# Substitutions in a minibinder against a Bacillales response regulator

The target is a response regulator from Bacillales, possibly a single domain of it.

Target sequence: MKIHLTINSALEETEIHIHAKEYNEHIEKLMKQLQAVQTTMLDGYLQQEIHLIKITDIYSVYAEGAKVFLQTEEQEFESKRKLYELEAQLAKDFARVSKSTLVNINKISSIQMGKIGATELLLENDVSIHVSRKYLKELKRQLGIGREL

Starting minibinder: MEKKEEIKRFKKLLLKLYIQLREMKEQGASPEDWKRKVKEFFAAYPEESKGKMSSPVKPFLRAIFDVIMKTTNIEEAIEFIEEALEEVRKKQ

Folding the sequences together gives this model.
């Protein structure tokens, strides 16, 4: 298999072109590997642009009205996926903390337990996110906090 | 280069405020509570980067803070911050 890499600073996005005589098992395996790379990134929309966003750069996902947003340190993007779809896709590294919000577990700086069971998450971008009571038990399980199950 | 870093830091402040206030709006936070959080974010803004009195960002920081503190309507504060973010993005 020949591999060519061309760097062109005028390109707005990385392109992968596959030229093959036939769709065989080797191509199928390659496509699965490329899909795995794609699952480490999400498409995010900003105005008329489509950005590929590393999942590791996302602090939180939230839904407002019919729209869903991906929040990074420097920019907010719209997602065309629904919150429940992103919850399933990102289940390894994100936790649902409310009806409207997913939080990247790897971006939590601290967890503040308040009176009456109120819980707030401080993220590495200094944003504090409230954890709804309905979701608190599962969040604790995902974080390994409290009594182990 | 230094100006670009200052603008980037300013954009990060605006984004953090925007995200934080939308969260607090969803939680029904009082004006006392969300204004306290705004004050915390502005107080934490890097004072070390303010060593130069000719900072192009400092007058805008103060103006934005004053506007946010005048209203008790969190939606108005959020909309103002959103507009400020749009303006910063256009200049990059």
């Amino acid at each position: 298999m020949k591999i060519h890499l061309t760097i062109n600073s005028a390109l707005e996005e990385t392109e992968i072109h596959i030229h093959a005589k036939e769709y065989n098992e080797h191509i199928e395996k390659l496509m699965k590997q490329l899909q795995a790379v794609q699952t480490t990134m999400l498409d995010g929309y900003l105005q008329q642009e489509i950005h590929l966003i590393k999942i590791t750069d996302i602090y939180s996902v939230y839904a407002e009205g019919a729209k869903v947003f991906l929040q990074t340190e420097e920019q907010e993007f719209e997602s065309k996926r629904k919150l429940y779809e992103l919850e399933a896709q990102l289940a390894k590294d994100f936790a649902r903390v409310s009806k409207s919000t997913l939080v990247n577990i790897n971006k939590i700086s601290s967890i503040q337990m308040g009176k009456i069971g109120a819980t707030e998450l401080l993220l590495e971008n200094d944003v504090s996110i409230h954890v709804s009571r309905k979701y608190l038990k599962e969040l604790k399980r995902q974080l390994g906090i409290g009594r182990e199950l | 280069m230094e100006k670009k870093e200052e603008i980037k830091r300013f954009k990060k402040l605006l984004l953090k405020l925007y995200i934080q206030l939308r969260e607090m709006k969803e939680q029904g936070a009082s004006p006392e509570d969300w204004k306290r959080k705004v004050k915390e974010f502005f107080a934490a803004y890097p004072e070390e980067s303010k060593g130069k009195m000719s900072s192009p960002v400092k007058p805008f920081l103060r103006a934005i803070f004053d506007v946010i503190m005048k209203t008790t309507n969190i939606e108005e504060a959020i909309e103002f911050i959103e507009e400020a973010l749009e303006e910063v993005r256009k200049k990059q």

All structures and binding effects here are computed predictions, and none has been measured.

## L15R

Q: How does L15R, in the binder's first helix, affect the starting design?

A: It is predicted to be severely damaging. Leu15 rests against target Glu74 and Gln75, whereas the arginine variant has no reliable placement. Despite the acidic neighbour, this spot probably suits a nonpolar side chain.

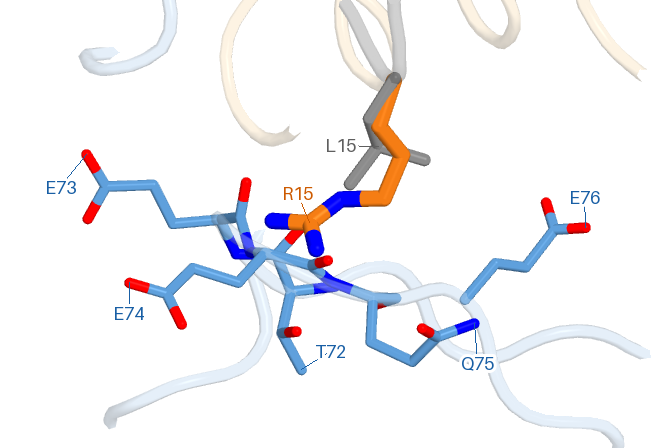
L15R overlaid on the earlier pose near target Glu74 and Gln75, with the old side chain gray, the new one orange and target residues blue. Dashes in these pictures mark polar contacts in a single prediction; the text counts only contacts that most of the models share.

## R89Q

Q: What follows from R89Q, in the fourth helix?

A: The modelled interaction gets much weaker. Binder Arg89 lies against target Leu46, and with glutamine the docking becomes uncertain. Arginine's reach or charge may matter.

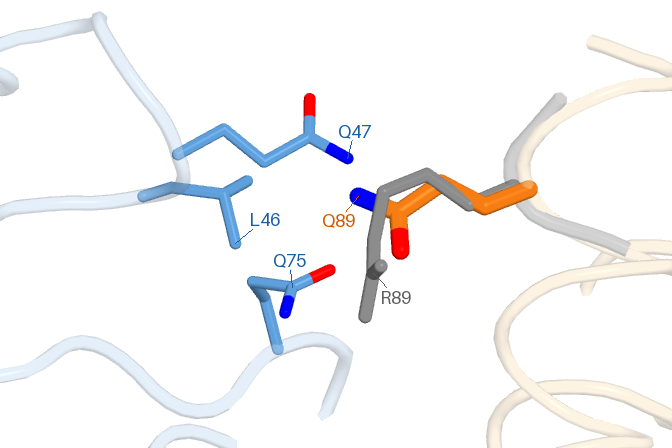
R89Q overlaid on the earlier pose, beside target Leu46, Gln47 and Gln75.

## I19A+R22K

Q: What does I19A+R22K do in the first helix?

A: The pair is predicted to be strongly deleterious. Ile19 contacts target Gln71 and Val127, while Arg22 hydrogen-bonds to target Tyr62 and forms salt bridges with Glu64 and Glu76. No dependable complex remains. Alanine offers less nonpolar surface and lysine fewer hydrogen-bonding options, so either could be responsible.

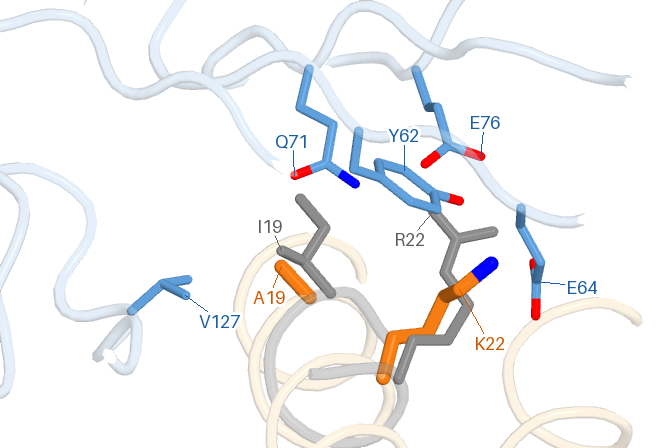
I19A+R22K overlaid on the earlier pose, with target Tyr62, Glu64, Gln71, Glu76 and Val127.

## K12I+L15V

Q: How does the first helix respond to K12I+L15V?

A: Predicted binding becomes far weaker. Lys12 forms salt bridges with target Glu73 and Glu74, on the loop that Leu15 also touches. The variant cannot be placed with confidence, perhaps through lost charge, shorter reach, or two β-branched residues straining the helix.

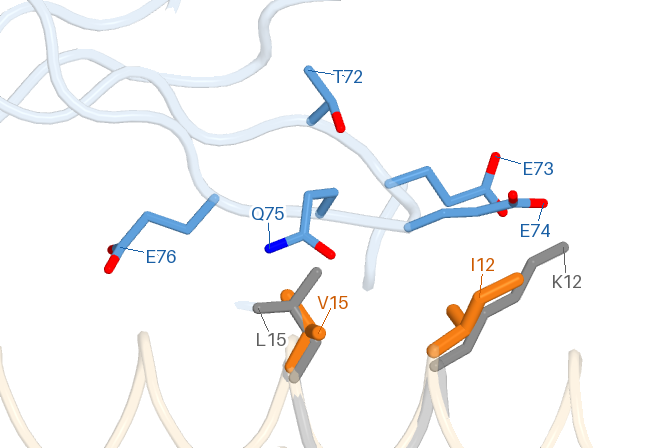
K12I+L15V overlaid on the earlier pose, along target Thr72 to Glu76.

## I19H

Q: What is the effect of I19H alone?

A: It is predicted to be highly damaging. Isoleucine's contacts with target Gln71 and Val127 give way to an unresolved binding mode. A flat, polar ring probably fits this patch less well than an aliphatic chain.

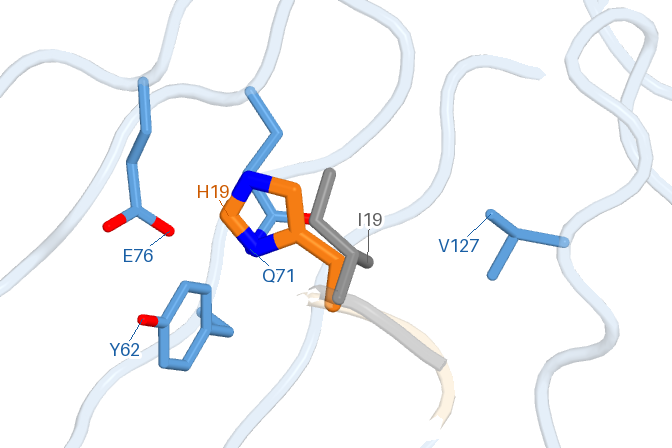
I19H overlaid on the earlier pose, near target Gln71 and Val127.

## K37L

Q: How does K37L, in the second helix, fare?

A: The modelled interaction weakens sharply. Lys37 hydrogen-bonds to target Ser128, which a leucine side chain cannot do. That loss may explain why the variant finds no convincing position.

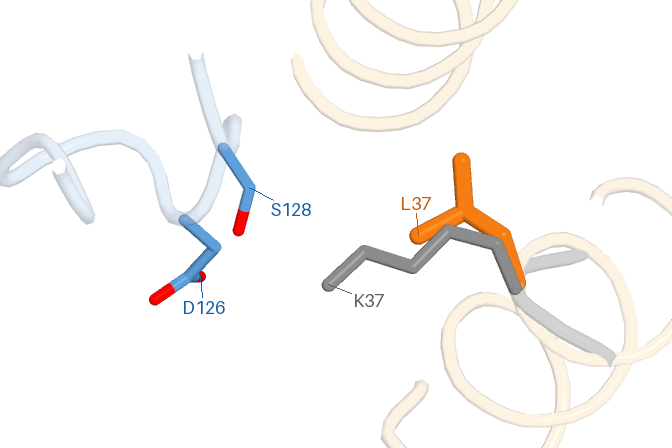
K37L overlaid on the earlier pose, beside target Asp126 and Ser128.

## R22Y+K37E

Q: What happens with R22Y+K37E, spanning the first two helices?

A: A strongly deleterious effect is predicted, with no trustworthy complex. Tyrosine cannot reproduce Arg22's salt bridges to target Glu64 and Glu76. Glutamate replaces the lysine that bonds to target Ser128 and may be repelled by target Asp126. Their separate effects are unknown.

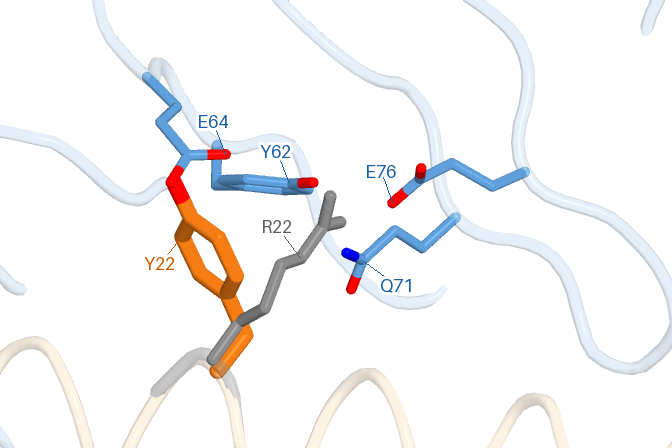
R22Y, from R22Y+K37E, overlaid on the earlier pose with target Tyr62, Glu64, Gln71 and Glu76.

## E26D+E86A

Q: What comes of E26D+E86A, in the first and fourth helices?

A: Together they are predicted to be very damaging. Binder Glu26 has no lasting target contact and binder Glu86 only grazes target Gln47, yet the variant's placement is unreliable. The contacts do not explain this result.

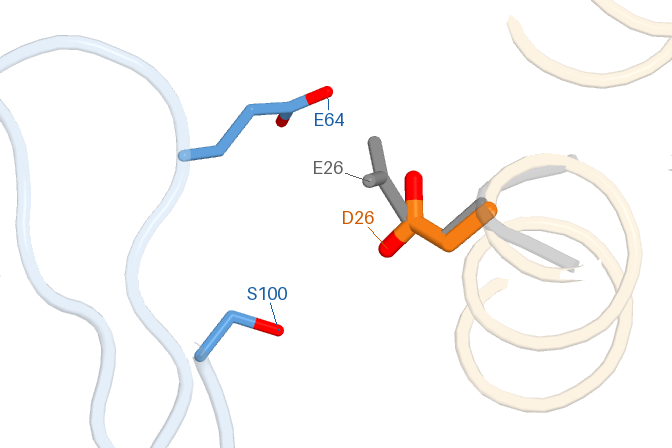
E26D, from E26D+E86A, overlaid on the earlier pose near target Glu64 and Ser100.

## Y18W+R22K

Q: How does Y18W+R22K, in the first helix, compare with the current lead?

A: Its modelled interaction is far weaker, with no settled docking. Tyr18 only brushes target Glu76, while Arg22 engages target Tyr62, Glu64 and Glu76. Lysine may fail to sustain that network despite its charge, although tryptophan's bulk could also interfere.

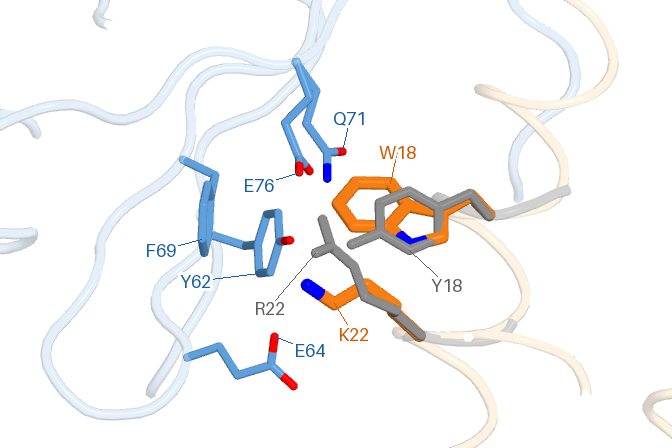
Y18W+R22K overlaid on the earlier pose, with target Tyr62, Glu64, Phe69, Gln71 and Glu76.

## K8R+R89V

Q: What does K8R+R89V do, near the two ends of the chain?

A: This variant is predicted to be severely deleterious and has no credible placement. Lys8 hardly reaches target Glu74, whereas binder Arg89 contacts target Leu46. Given R89Q, losing Arg89 is the likelier cause, but valine is not tested alone.

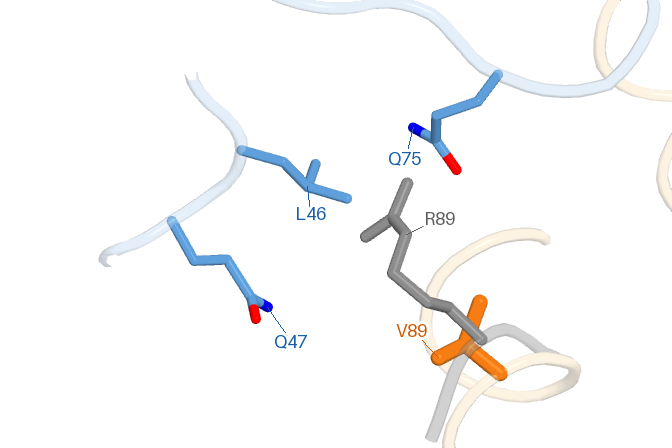
R89V, from K8R+R89V, overlaid on the earlier pose beside target Leu46, Gln47 and Gln75.

## K16R+E26D

Q: What results from K16R+E26D, both in the first helix?

A: The modelled interaction gets much weaker, and its geometry becomes uncertain. Lys16 forms a salt bridge with target Asp126, which arginine could in principle keep, and Glu26 has no stable contact. The cause is unclear, though E26D also appears in an earlier damaging pair.

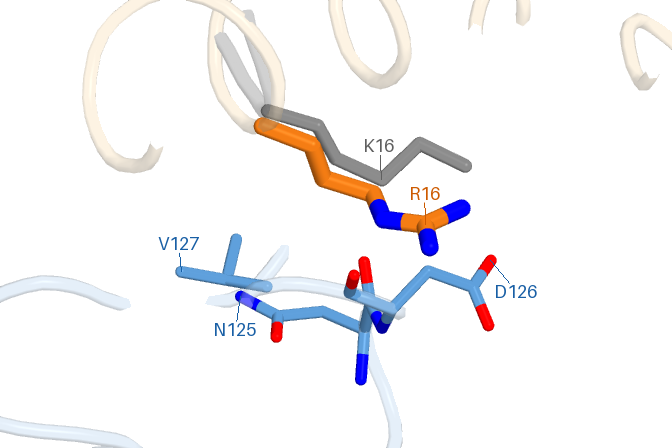
K16R, from K16R+E26D, overlaid on the earlier pose near target Asn125, Asp126 and Val127.

## K37T

Q: How does threonine fare at binder position 37?

A: K37T is predicted to be highly damaging, leaving no well-defined complex. Threonine can hydrogen-bond but is probably too short to replace lysine's link to target Ser128. With the leucine and glutamate variants, this suggests a need for a long, positive donor.

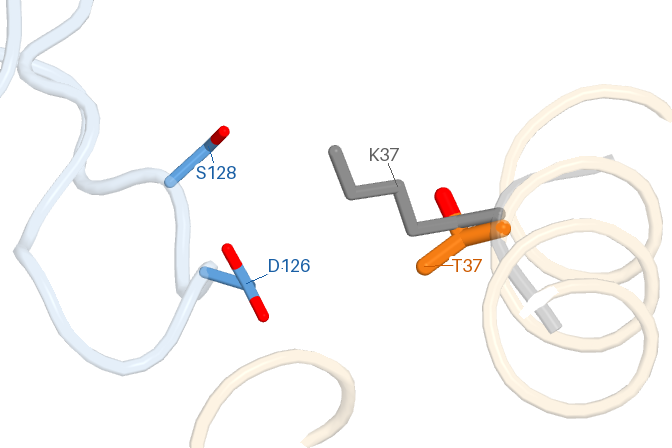
K37T overlaid on the earlier pose, beside target Asp126 and Ser128.

## K8D

Q: What does the charge reversal K8D do in the first helix?

A: It is predicted to be tolerated, and the starting design remains the current lead. Lysine's faint contact with target Glu74 disappears, and aspartate makes no lasting replacement. The position seems too peripheral to matter much.

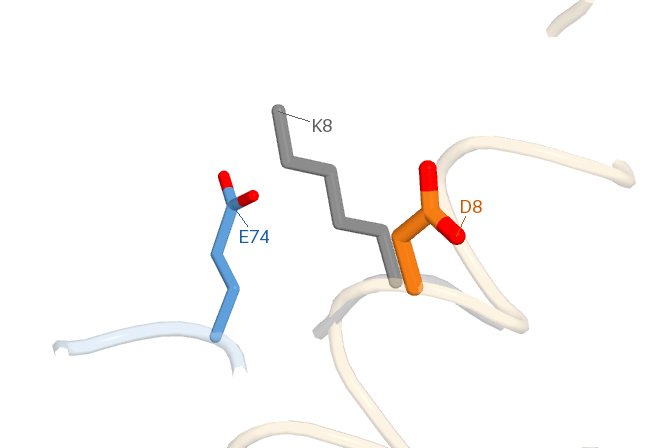
Close-up of K8D with target Glu74.

## E40Q

Q: What is the effect of E40Q, in the second helix?

A: The substitution is predicted to be neutral and is not carried forward. Neither side chain touches the target consistently, which probably explains why removing the charge changes little.

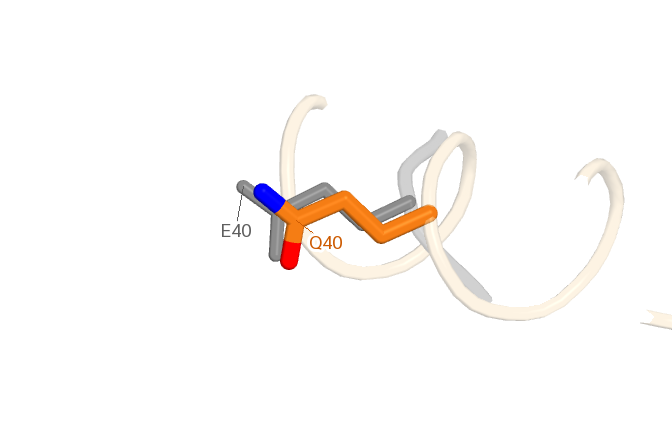
Close-up of E40Q, with no target residue near enough to be drawn.

## L15F

Q: How does phenylalanine fare at binder position 15?

A: L15F is predicted to be strongly advantageous and becomes the current lead. Leucine touches target Glu74 and Gln75, and phenylalanine extends this to Glu73 and Glu76. A broad, uncharged ring probably covers the nonpolar stems of these residues better than leucine, valine or arginine.

Elsewhere, the backbone of binder Arg22 gains a hydrogen bond to target Tyr62. Binder Arg89 leaves target Leu46 and hydrogen-bonds to the backbone of target Glu74, so the Leu46 contact itself appears dispensable.

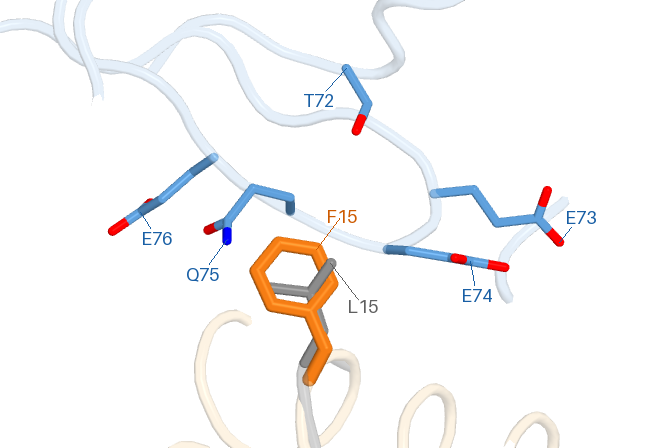
Close-up of L15F along target Thr72 to Glu76.

## K12M

Q: What happens when K12M is added to the current lead?

A: The modelled interaction becomes far weaker, with no reliable docking, so Lys12 stays. Methionine has similar length and flexibility but cannot form lysine's salt bridges with target Glu73 and Glu74. Positive charge therefore seems important here, consistent with the K12I+L15V result.

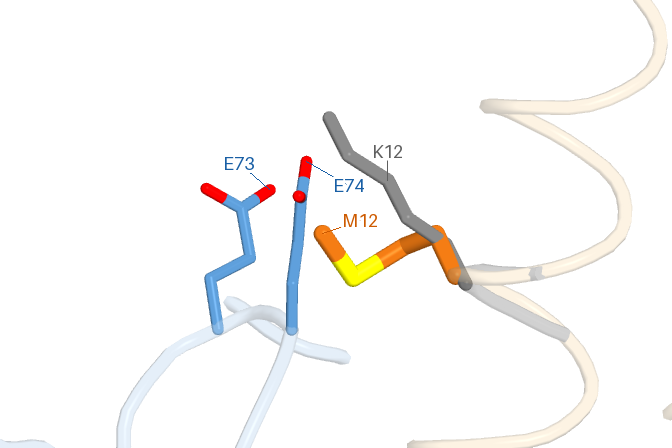
K12M overlaid on the earlier pose, beside target Glu73 and Glu74.

## E23H+K25R

Q: How does E23H+K25R, in the first helix, change the current lead?

A: The pair is predicted to be beneficial and is carried forward. Glu23 touches target Ile129 and hydrogen-bonds to the backbone of target His130. His23 gives up that bond but keeps Ile129, leans against target Tyr62 and hydrogen-bonds to target Gln71. Arg25 forms a salt bridge with target Glu64, which Lys25 only skims in the L15F design.

Binder Glu26 now contacts target Tyr62 and Ser100, and binder Lys37 regains its bond to target Ser128. Binder Lys12 loses its packing against target Glu73 but keeps the salt bridge. Histidine's ring and arginine's reach could both help, and neither is tested alone.

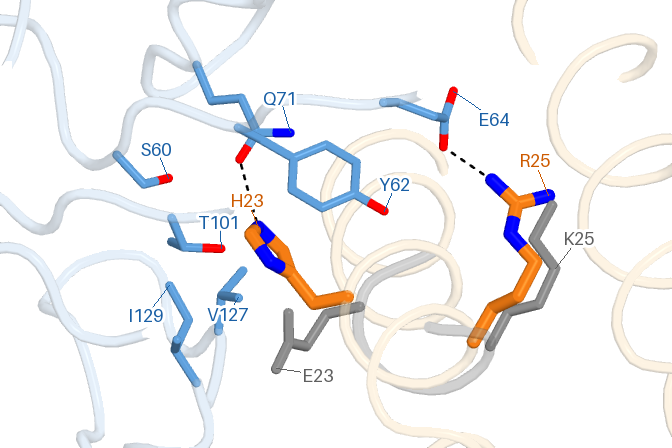
Close-up of E23H+K25R with target residues including Tyr62, Glu64, Gln71 and Ile129.

## L15F+E23H+K25R

The best design overall carries L15F+E23H+K25R. Its interface is modelled with confidence, and its predicted binding is far stronger than the starting design's.

Final sequence: MEKKEEIKRFKKLLFKLYIQLRHMREQGASPEDWKRKVKEFFAAYPEESKGKMSSPVKPFLRAIFDVIMKTTNIEEAIEFIEEALEEVRKKQ

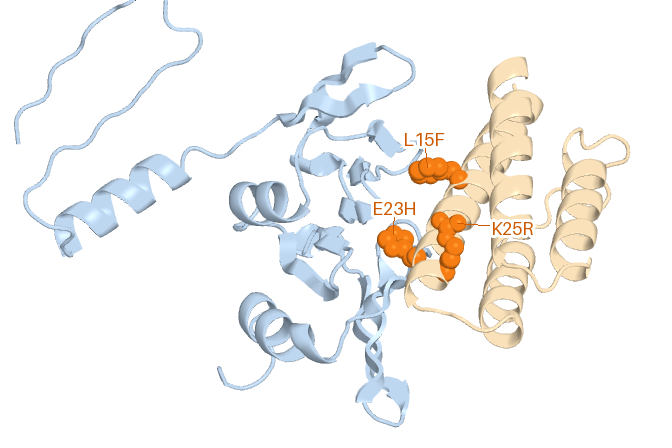
The final complex, with the target pale blue, the binder pale orange and the L15F, E23H and K25R side chains as orange spheres.

## What this target wants from a binder

The predictions favor an interface carried mainly by the binder's first helix. Position 15 does best with a large nonpolar ring against target Glu73 to Glu76, and position 19 with an aliphatic chain against target Gln71 and Val127. Histidine at 23 and arginine at 25 are favored as a pair, beside target Tyr62 and Glu64.

Long, positive side chains supply much of the rest: binder Lys12 for target Glu73 and Glu74, binder Lys37 for target Ser128, and binder Arg89 for the Glu74 backbone. Binder Lys16, facing target Asp126, and binder Arg22, facing target Tyr62, Glu64 and Glu76, also seem worth keeping, though both are changed only in pairs.

The predictions argue against removing these charges, or placing arginine at 15 or histidine at 19. Even the mild-looking R22K and E26D deserve caution, since they appear only in damaging combinations. K8D and E40Q, at the margins, are predicted to cost little and gain little.